The surface that the binder covered on this target, a DUF4177 domain-containing protein from Roseobacteraceae, lay where a helix met the edge of a sheet. It combined a hydrophobic patch with exposed backbone groups and a charged rim.

Target sequence: MKQFENEVMTFKNGSARDGVKMRDTLSELGLAGWEVVSVVPCDLGSRELMVFLKRELDEAAASQEDAA

Starting nanobody: QVQLVESGGGSVQAGGSLRLSCAASGYIFSSFSMGWFRQAPGKEREGVAALRLNSGSTYYADSVKGRFTVSLDNAKNTVYLQMNSLKPEDTALYYCAAGLLSSSGRIRTRNVIYWGQGTQVTVSA

Here is the predicted structure of the unmutated complex.
Amino acid sequence: MKQFENEVMTFKNGSARDGVKMRDTLSELGLAGWEVVSVVPCDLGSRELMVFLKRELDEAAASQEDAA
Amino acid sequence: QVQLVESGGGSVQAGGSLRLSCAASGYIFSSFSMGWFRQAPGKEREGVAALRLNSGSTYYADSVKGRFTVSLDNAKNTVYLQMNSLKPEDTALYYCAAGLLSSSGRIRTRNVIYWGQGTQVTVSA
Repeated sequence: MKQFENEVMTFKNGSARDGVKMRDTLSELGLAGWEVVSVVPCDLGSRELMVFLKRELDEAAASQEDAA
Repeated sequence: QVQLVESGGGSVQAGGSLRLSCAASGYIFSSFSMGWFRQAPGKEREGVAALRLNSGSTYYADSVKGRFTVSLDNAKNTVYLQMNSLKPEDTALYYCAAGLLSSSGRIRTRNVIYWGQGTQVTVSA
């Protein structure tokens, strides 16, 4: 049965630099297996974005150093 | 690309103190944690301490609780590990790490995004 880890994190959304930082961070998370599920604004001005992510839980890697 | 650079390792006698530093060379996402792993010869790398960058929440392995303190200098983009009451069992290569921690407060190697090169700590009896 597939199992998933879930995380929620918040990104600043006030400038083009914030966008670059978000892209770079999400890219690194993607290489580690995290998939973006949804993005919602934290406020009416969308100054911060709440990002929901999931990653498939692998029994072998869940509690120790990931060698592969 | 982000690089993590450790410093402050060295040799000390049991009961002594050392302070490790880890400077980040670029932006680290504020919802990540920074922390420390250690690896003694022939053993698996284990989590030691971590600090969540956006909240300051700290987490410690039971073996170091009360003796080690992790802290952050935001202005210098640097995390510290103050190690007091050192024991020979603390001898290891200490790695700085940054990444996405689980809700349990553990830093798992699977969640590390950036690794440092390591700094040696040797505690003699």

Residues are numbered sequentially along each chain, not by an antibody scheme. All structures and effects on binding described here were computed, and however reasonable they look, none was measured.

At the start, the binder's Phe29 and Phe32 in CDR1 and Leu100 and Ile113 in CDR3 covered the target's Met9, Phe11, Thr25, Leu29 and Trp34. Around them, the binder's Tyr27 and Tyr114 lay against the helix, while its Arg110 and Asn111 engaged the sheet. Each trial was compared with the parent sequence, meaning the best design up to that point.

## Trial 1: position 32

Phe32→Trp ranked worse than the parent sequence. This CDR1 phenylalanine had rested on the target's Leu29, whereas the variant could not be docked with confidence. The larger indole may have been hard to accommodate.

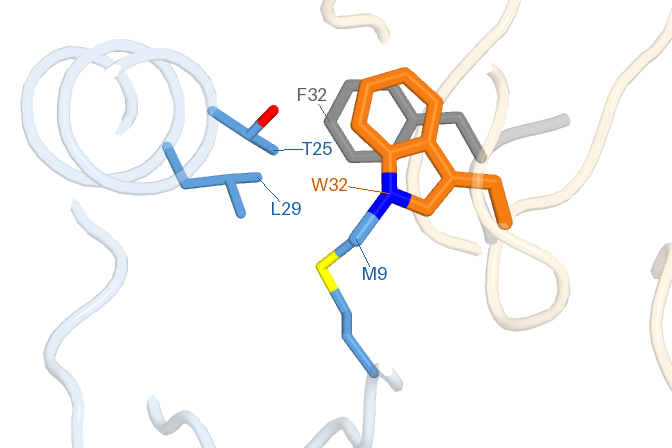
Phe32→Trp near target Met9, Thr25 and Leu29, with the old side chain gray, the new one orange and target residues blue. In every panel, a dashed line is a polar contact in that particular model; the discussion ignores those that don't recur across predictions.

## Trial 2: position 100

Leu100→Lys was expected to reduce affinity. Leucine had nestled among the target's Met9, Leu29 and Trp34, and with lysine no reliable pose emerged. Burying a charge among these nonpolar groups was probably costly.

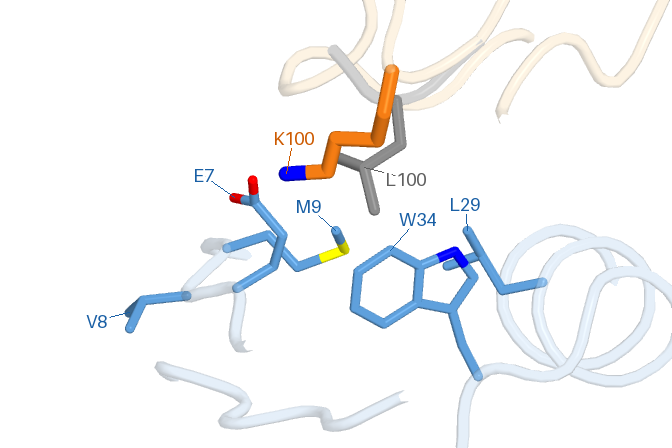
Leu100→Lys, with the variant laid onto the earlier pose, near target Met9, Leu29 and Trp34.

## Trial 3: position 27

With Tyr27→Gln, the design ranked worse. The tyrosine had lain against the target's Lys21, and the variant's placement was uncertain. An aromatic ring offers lysine's long chain a flat surface, which glutamine presumably could not match.

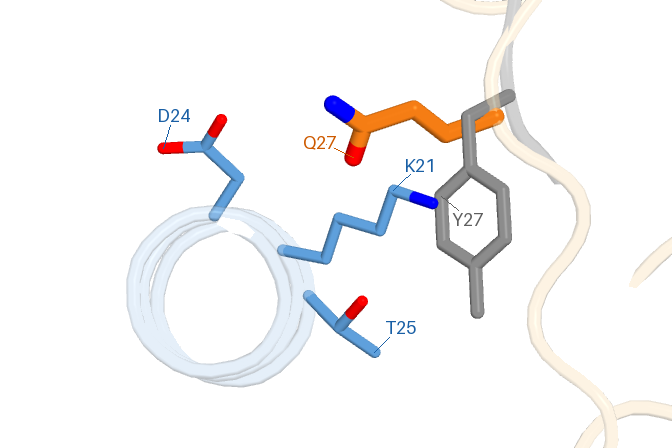
Tyr27→Gln beside target Lys21, Asp24 and Thr25.

## Trial 4: position 108

Arg108→Trp also ranked worse. This CDR3 arginine had only grazed the target's Glu5, yet the variant had no dependable pose. So faint a contact explained little, though losing a positive charge near an acidic region may have mattered.

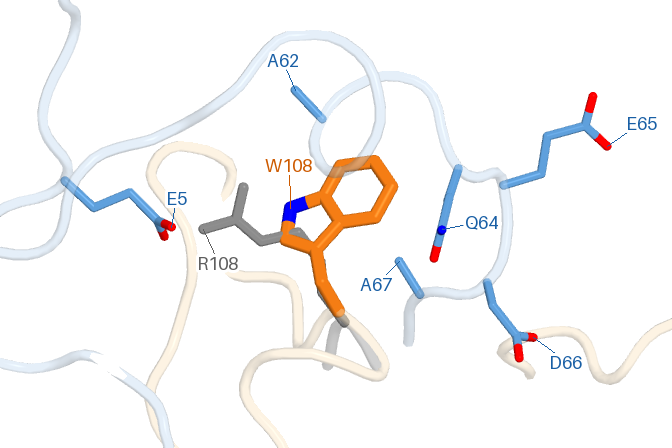
Arg108→Trp near target Glu5, Glu65 and Asp66.

## Trial 5: position 29

Phe29→Tyr left the ranking about the same. Phenylalanine had touched the target's Met9, Phe11 and Thr25. Tyrosine kept the last two, reached Lys21 and hydrogen-bonded to the Met22 backbone. The binder's Ser31 and Phe32 took up contact with Met9, and Ser31 bonded to the target's Thr10 backbone. These extra contacts brought no net benefit.

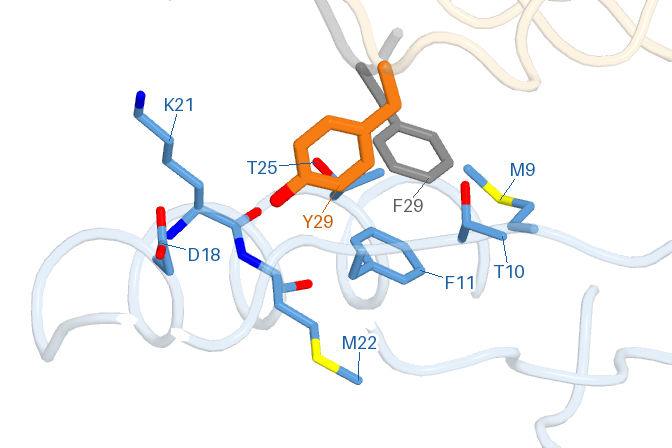
Phe29→Tyr among target Met9, Phe11, Lys21, Met22 and Thr25.

## Trial 6: position 109

Thr109→Val was expected to leave affinity essentially unchanged. Threonine had brushed the target's Glu65, valine made no lasting contact, and the binder's Leu100 lost touch with the target's Leu29. The hydroxyl of this CDR3 residue appeared dispensable.

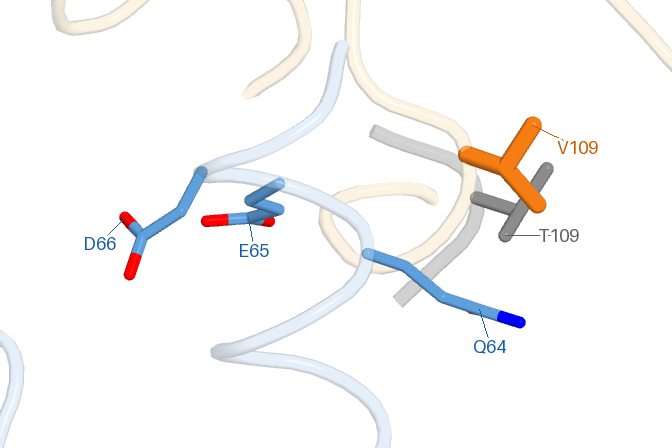
Thr109→Val near target Gln64, Glu65 and Asp66.

## Trial 7: positions 27 and 100

The pair Tyr27→Trp/Leu100→Lys ranked worse. The original residues had covered the target's Lys21 and hydrophobic patch, respectively, but the variant could not be placed reliably. Lys100 had already been unfavorable alone, so the tryptophan's own effect remained unknown.

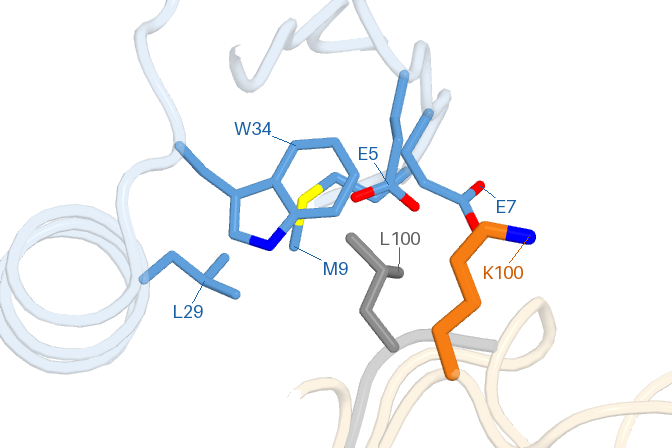
Leu100→Lys in the double variant, near target Met9, Leu29 and Trp34.

## Trial 8: position 100

Leu100→Tyr was expected to reduce affinity. Leucine's fit against the target's Met9, Leu29 and Trp34 gave way to an uncertain pose. Taken with the lysine result, this suggested that the site preferred a compact, wholly nonpolar side chain.

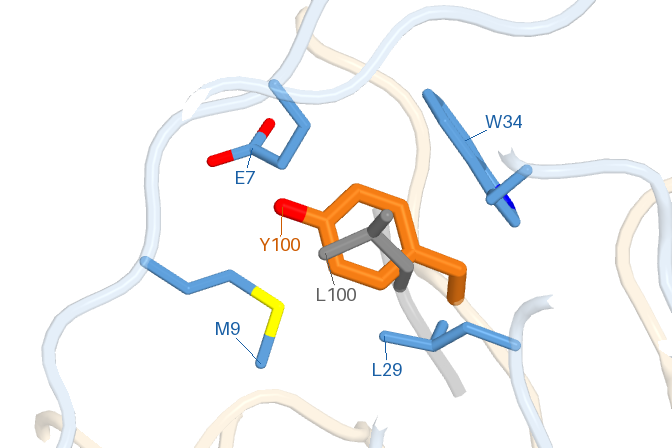
Leu100→Tyr near target Glu7, Met9, Leu29 and Trp34.

## Trial 9: position 29

The Phe29→Lys variant ranked worse. Where the ring had met the target's Met9, Phe11 and Thr25, lysine yielded no trustworthy arrangement. A long, positively charged side chain may have been unwelcome so near the target's Lys21.

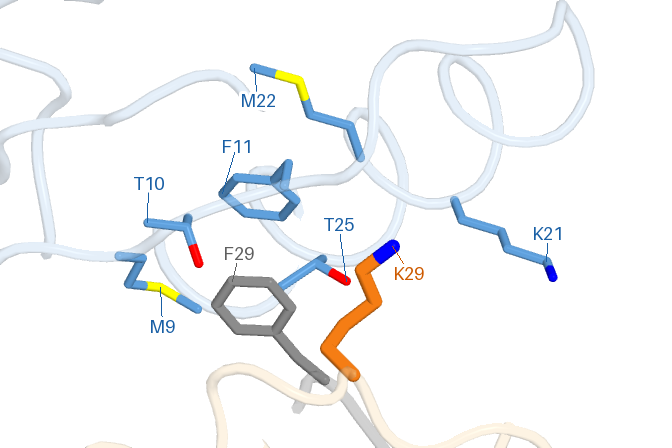
Phe29→Lys near target Met9, Phe11, Lys21 and Thr25.

## Trial 10: positions 31 and 33

Ser31→Asp/Ser33→Ala ranked better and became the parent sequence. In CDR1, Ser31 had scarcely reached the target's Thr10, whereas Asp31 hydrogen-bonded to its backbone. Position 33 made no stable contact before or after. A carboxylate suits an exposed backbone NH, making this bond a plausible cause, but the two replacements were never separated.

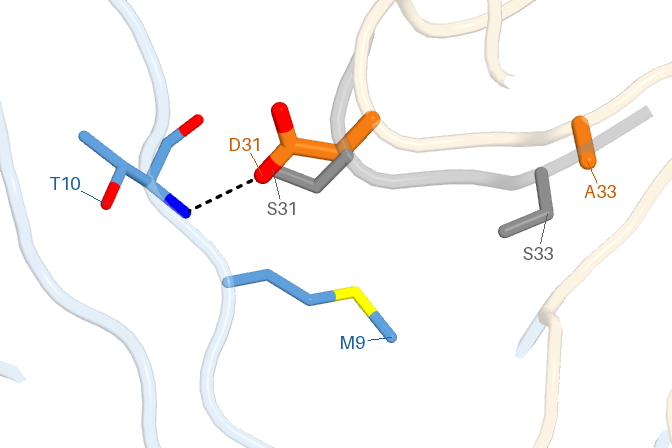
Ser31→Asp/Ser33→Ala with target Met9 and Thr10.

## Trial 11: position 29

Phe29→Asn was expected to enhance affinity greatly, and it was carried forward. Asparagine gave up the ring's contacts with the target's Phe11 and Thr25, kept Met9 and hydrogen-bonded to the Thr10 backbone. The binder's Asp31 gained a further bond to Thr10, and both it and Phe32 settled against Met9, while Arg108 lost its packing on the target's Glu65.

The short, neutral amide probably let CDR1 fit closely along the strand, which the longer tyrosine and lysine may have been less able to do. Asparagine was tried only with Asp31 and Ala33 present, so its benefit could depend on them.

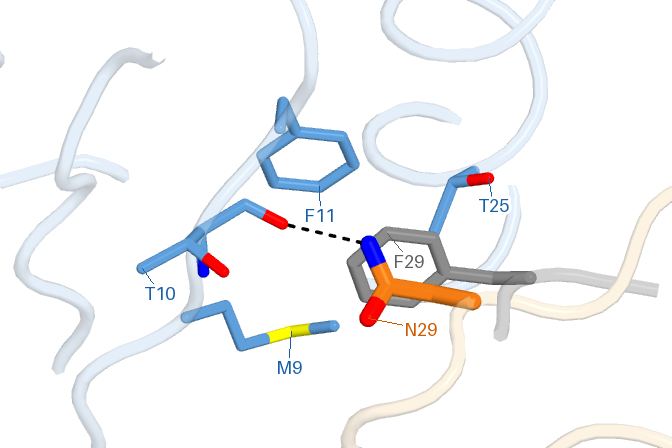
Phe29→Asn near target Met9, Thr10, Phe11 and Thr25.

## Trial 12: position 54

Asn54→Ile ranked level with the parent sequence. Neither residue at this CDR2 position held a contact with the target, consistent with the neutral result. The binder's Arg110 merely traded a hydrogen bond to the target's Ala61 backbone for one to the Glu56 backbone.

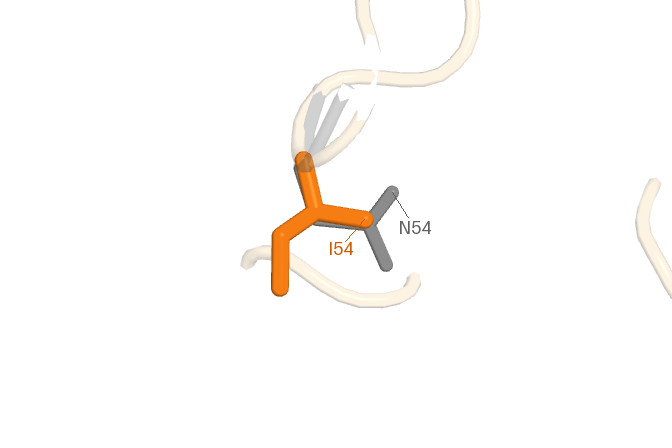
Asn54→Ile, with no target residue close enough to be drawn.

## Trial 13: position 99

Gly99→Phe ranked better and joined the parent sequence. Neither residue had a persistent target contact, and neighboring Leu100 actually lost its packing on the target's Met9 and Leu29. The contacts therefore did not explain the gain. Replacing a flexible glycine might have steadied CDR3.

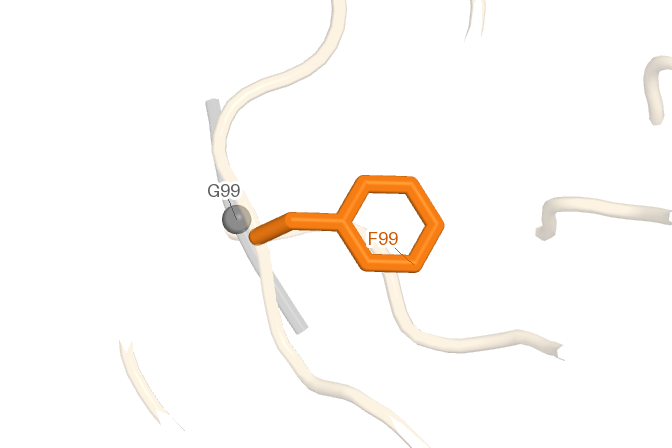
Gly99→Phe, with no target residue within drawing range.

## Trial 14: position 27

Tyr27→Gly was expected to reduce affinity sharply. The contact with the target's Lys21 vanished and the binder shifted. Its Asn29 and Asp31 lost their bonds to the target's Thr10 backbone, and Asn29 left Met9. Instead, Asn29 bonded to the target's Lys21 and Thr25, and the binder's Ser30 to Lys21. The tyrosine had apparently helped keep CDR1 aligned with the strand.

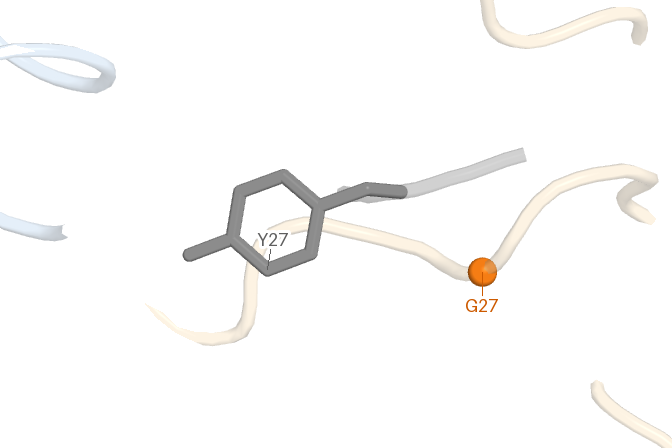
Tyr27→Gly, with the old binder laid onto the new pose and no target residue near enough to be drawn.

## Trial 15: positions 27 and 110

Tyr27→Gln/Arg110→Asp ranked far worse. Gln27 hardly touched the target's Lys21. Asp110 kept the backbone hydrogen bond with the target's Arg55 and removed a like-charge pairing with it, but lost the Glu5 salt bridge and the Ala61 contact. The binder's Arg108 took over the bridge, itself coming close to Arg55. Aspartate near Glu5 was plausibly unfavorable, but Gln27 had already ranked worse alone, so the loss could not be assigned to Asp110.

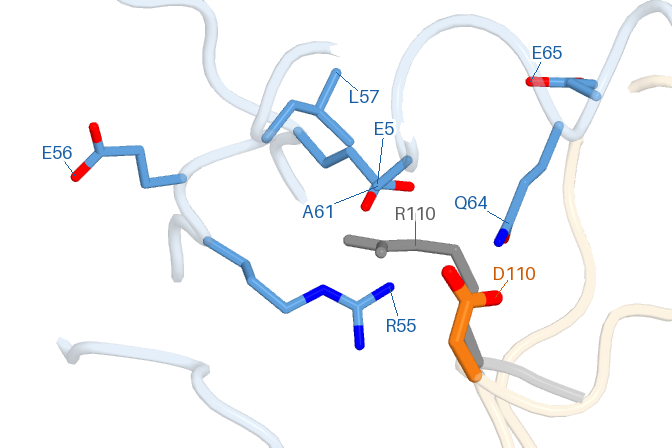
Arg110→Asp in the double variant, near target Glu5, Arg55, Glu56 and Ala61.

## Trial 16: positions 27 and 114

For Tyr27→Lys/Tyr114→Arg, a large reduction in affinity was expected. Lys27 made no lasting contact with the target's similarly charged Lys21, while Arg114 replaced packing on the target's Glu28 with a salt bridge. The binder shifted: Asn29 and Asp31 left the target's Met9, and Asn29 lost its Thr10 backbone bond. Asn29 bonded instead to the target's Thr25, while Ser30 and Asp31 engaged Lys21. The resemblance to the Gly27 variant pointed toward the loss of Tyr27, although Arg114 was never tried alone.

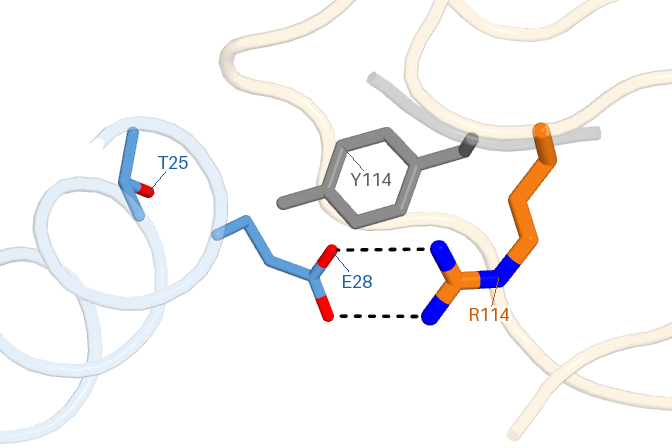
Tyr114→Arg in the double variant, beside target Thr25 and Glu28.

## What the predictions favor

The best design came from trial 13 and carried Phe29→Asn/Ser31→Asp/Ser33→Ala/Gly99→Phe. It ranked far better than the starting nanobody, with a confidently predicted interface.

Final sequence: QVQLVESGGGSVQAGGSLRLSCAASGYINSDFAMGWFRQAPGKEREGVAALRLNSGSTYYADSVKGRFTVSLDNAKNTVYLQMNSLKPEDTALYYCAAFLLSSSGRIRTRNVIYWGQGTQVTVSA

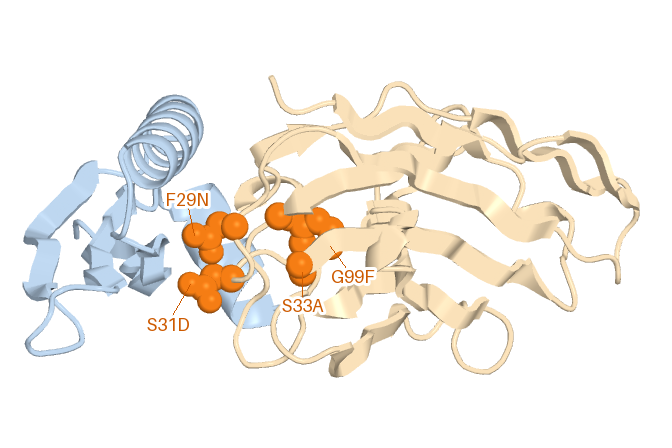
The whole final complex, with the target pale blue, the binder pale orange and side chains that differ from the start as orange spheres.

The predictions favored short hydrogen-bonding side chains at binder positions 29 and 31, where Asn and Asp met the target's Thr10 backbone and rested on Met9. They also favored keeping Tyr27 against the target's Lys21, Phe32 over Met9, Thr25 and Leu29, and the compact, nonpolar Leu100 against Trp34. Phe99 helped without a stable target contact.

At the rim, the binder's Arg108 and Arg110 paired with the target's Glu65 and Glu5, and Asn111 bonded to Arg55. The binder's Ile113 and Tyr114 covered the helix around Glu28. These contacts are reasonable to retain, though most were not tested individually.

The predictions argued against removing the ring at 27, tryptophan at 32 or 108, lysine at 29, and lysine or tyrosine at 100. New polar contacts with the helix did not rescue designs in which CDR1 slipped from the strand.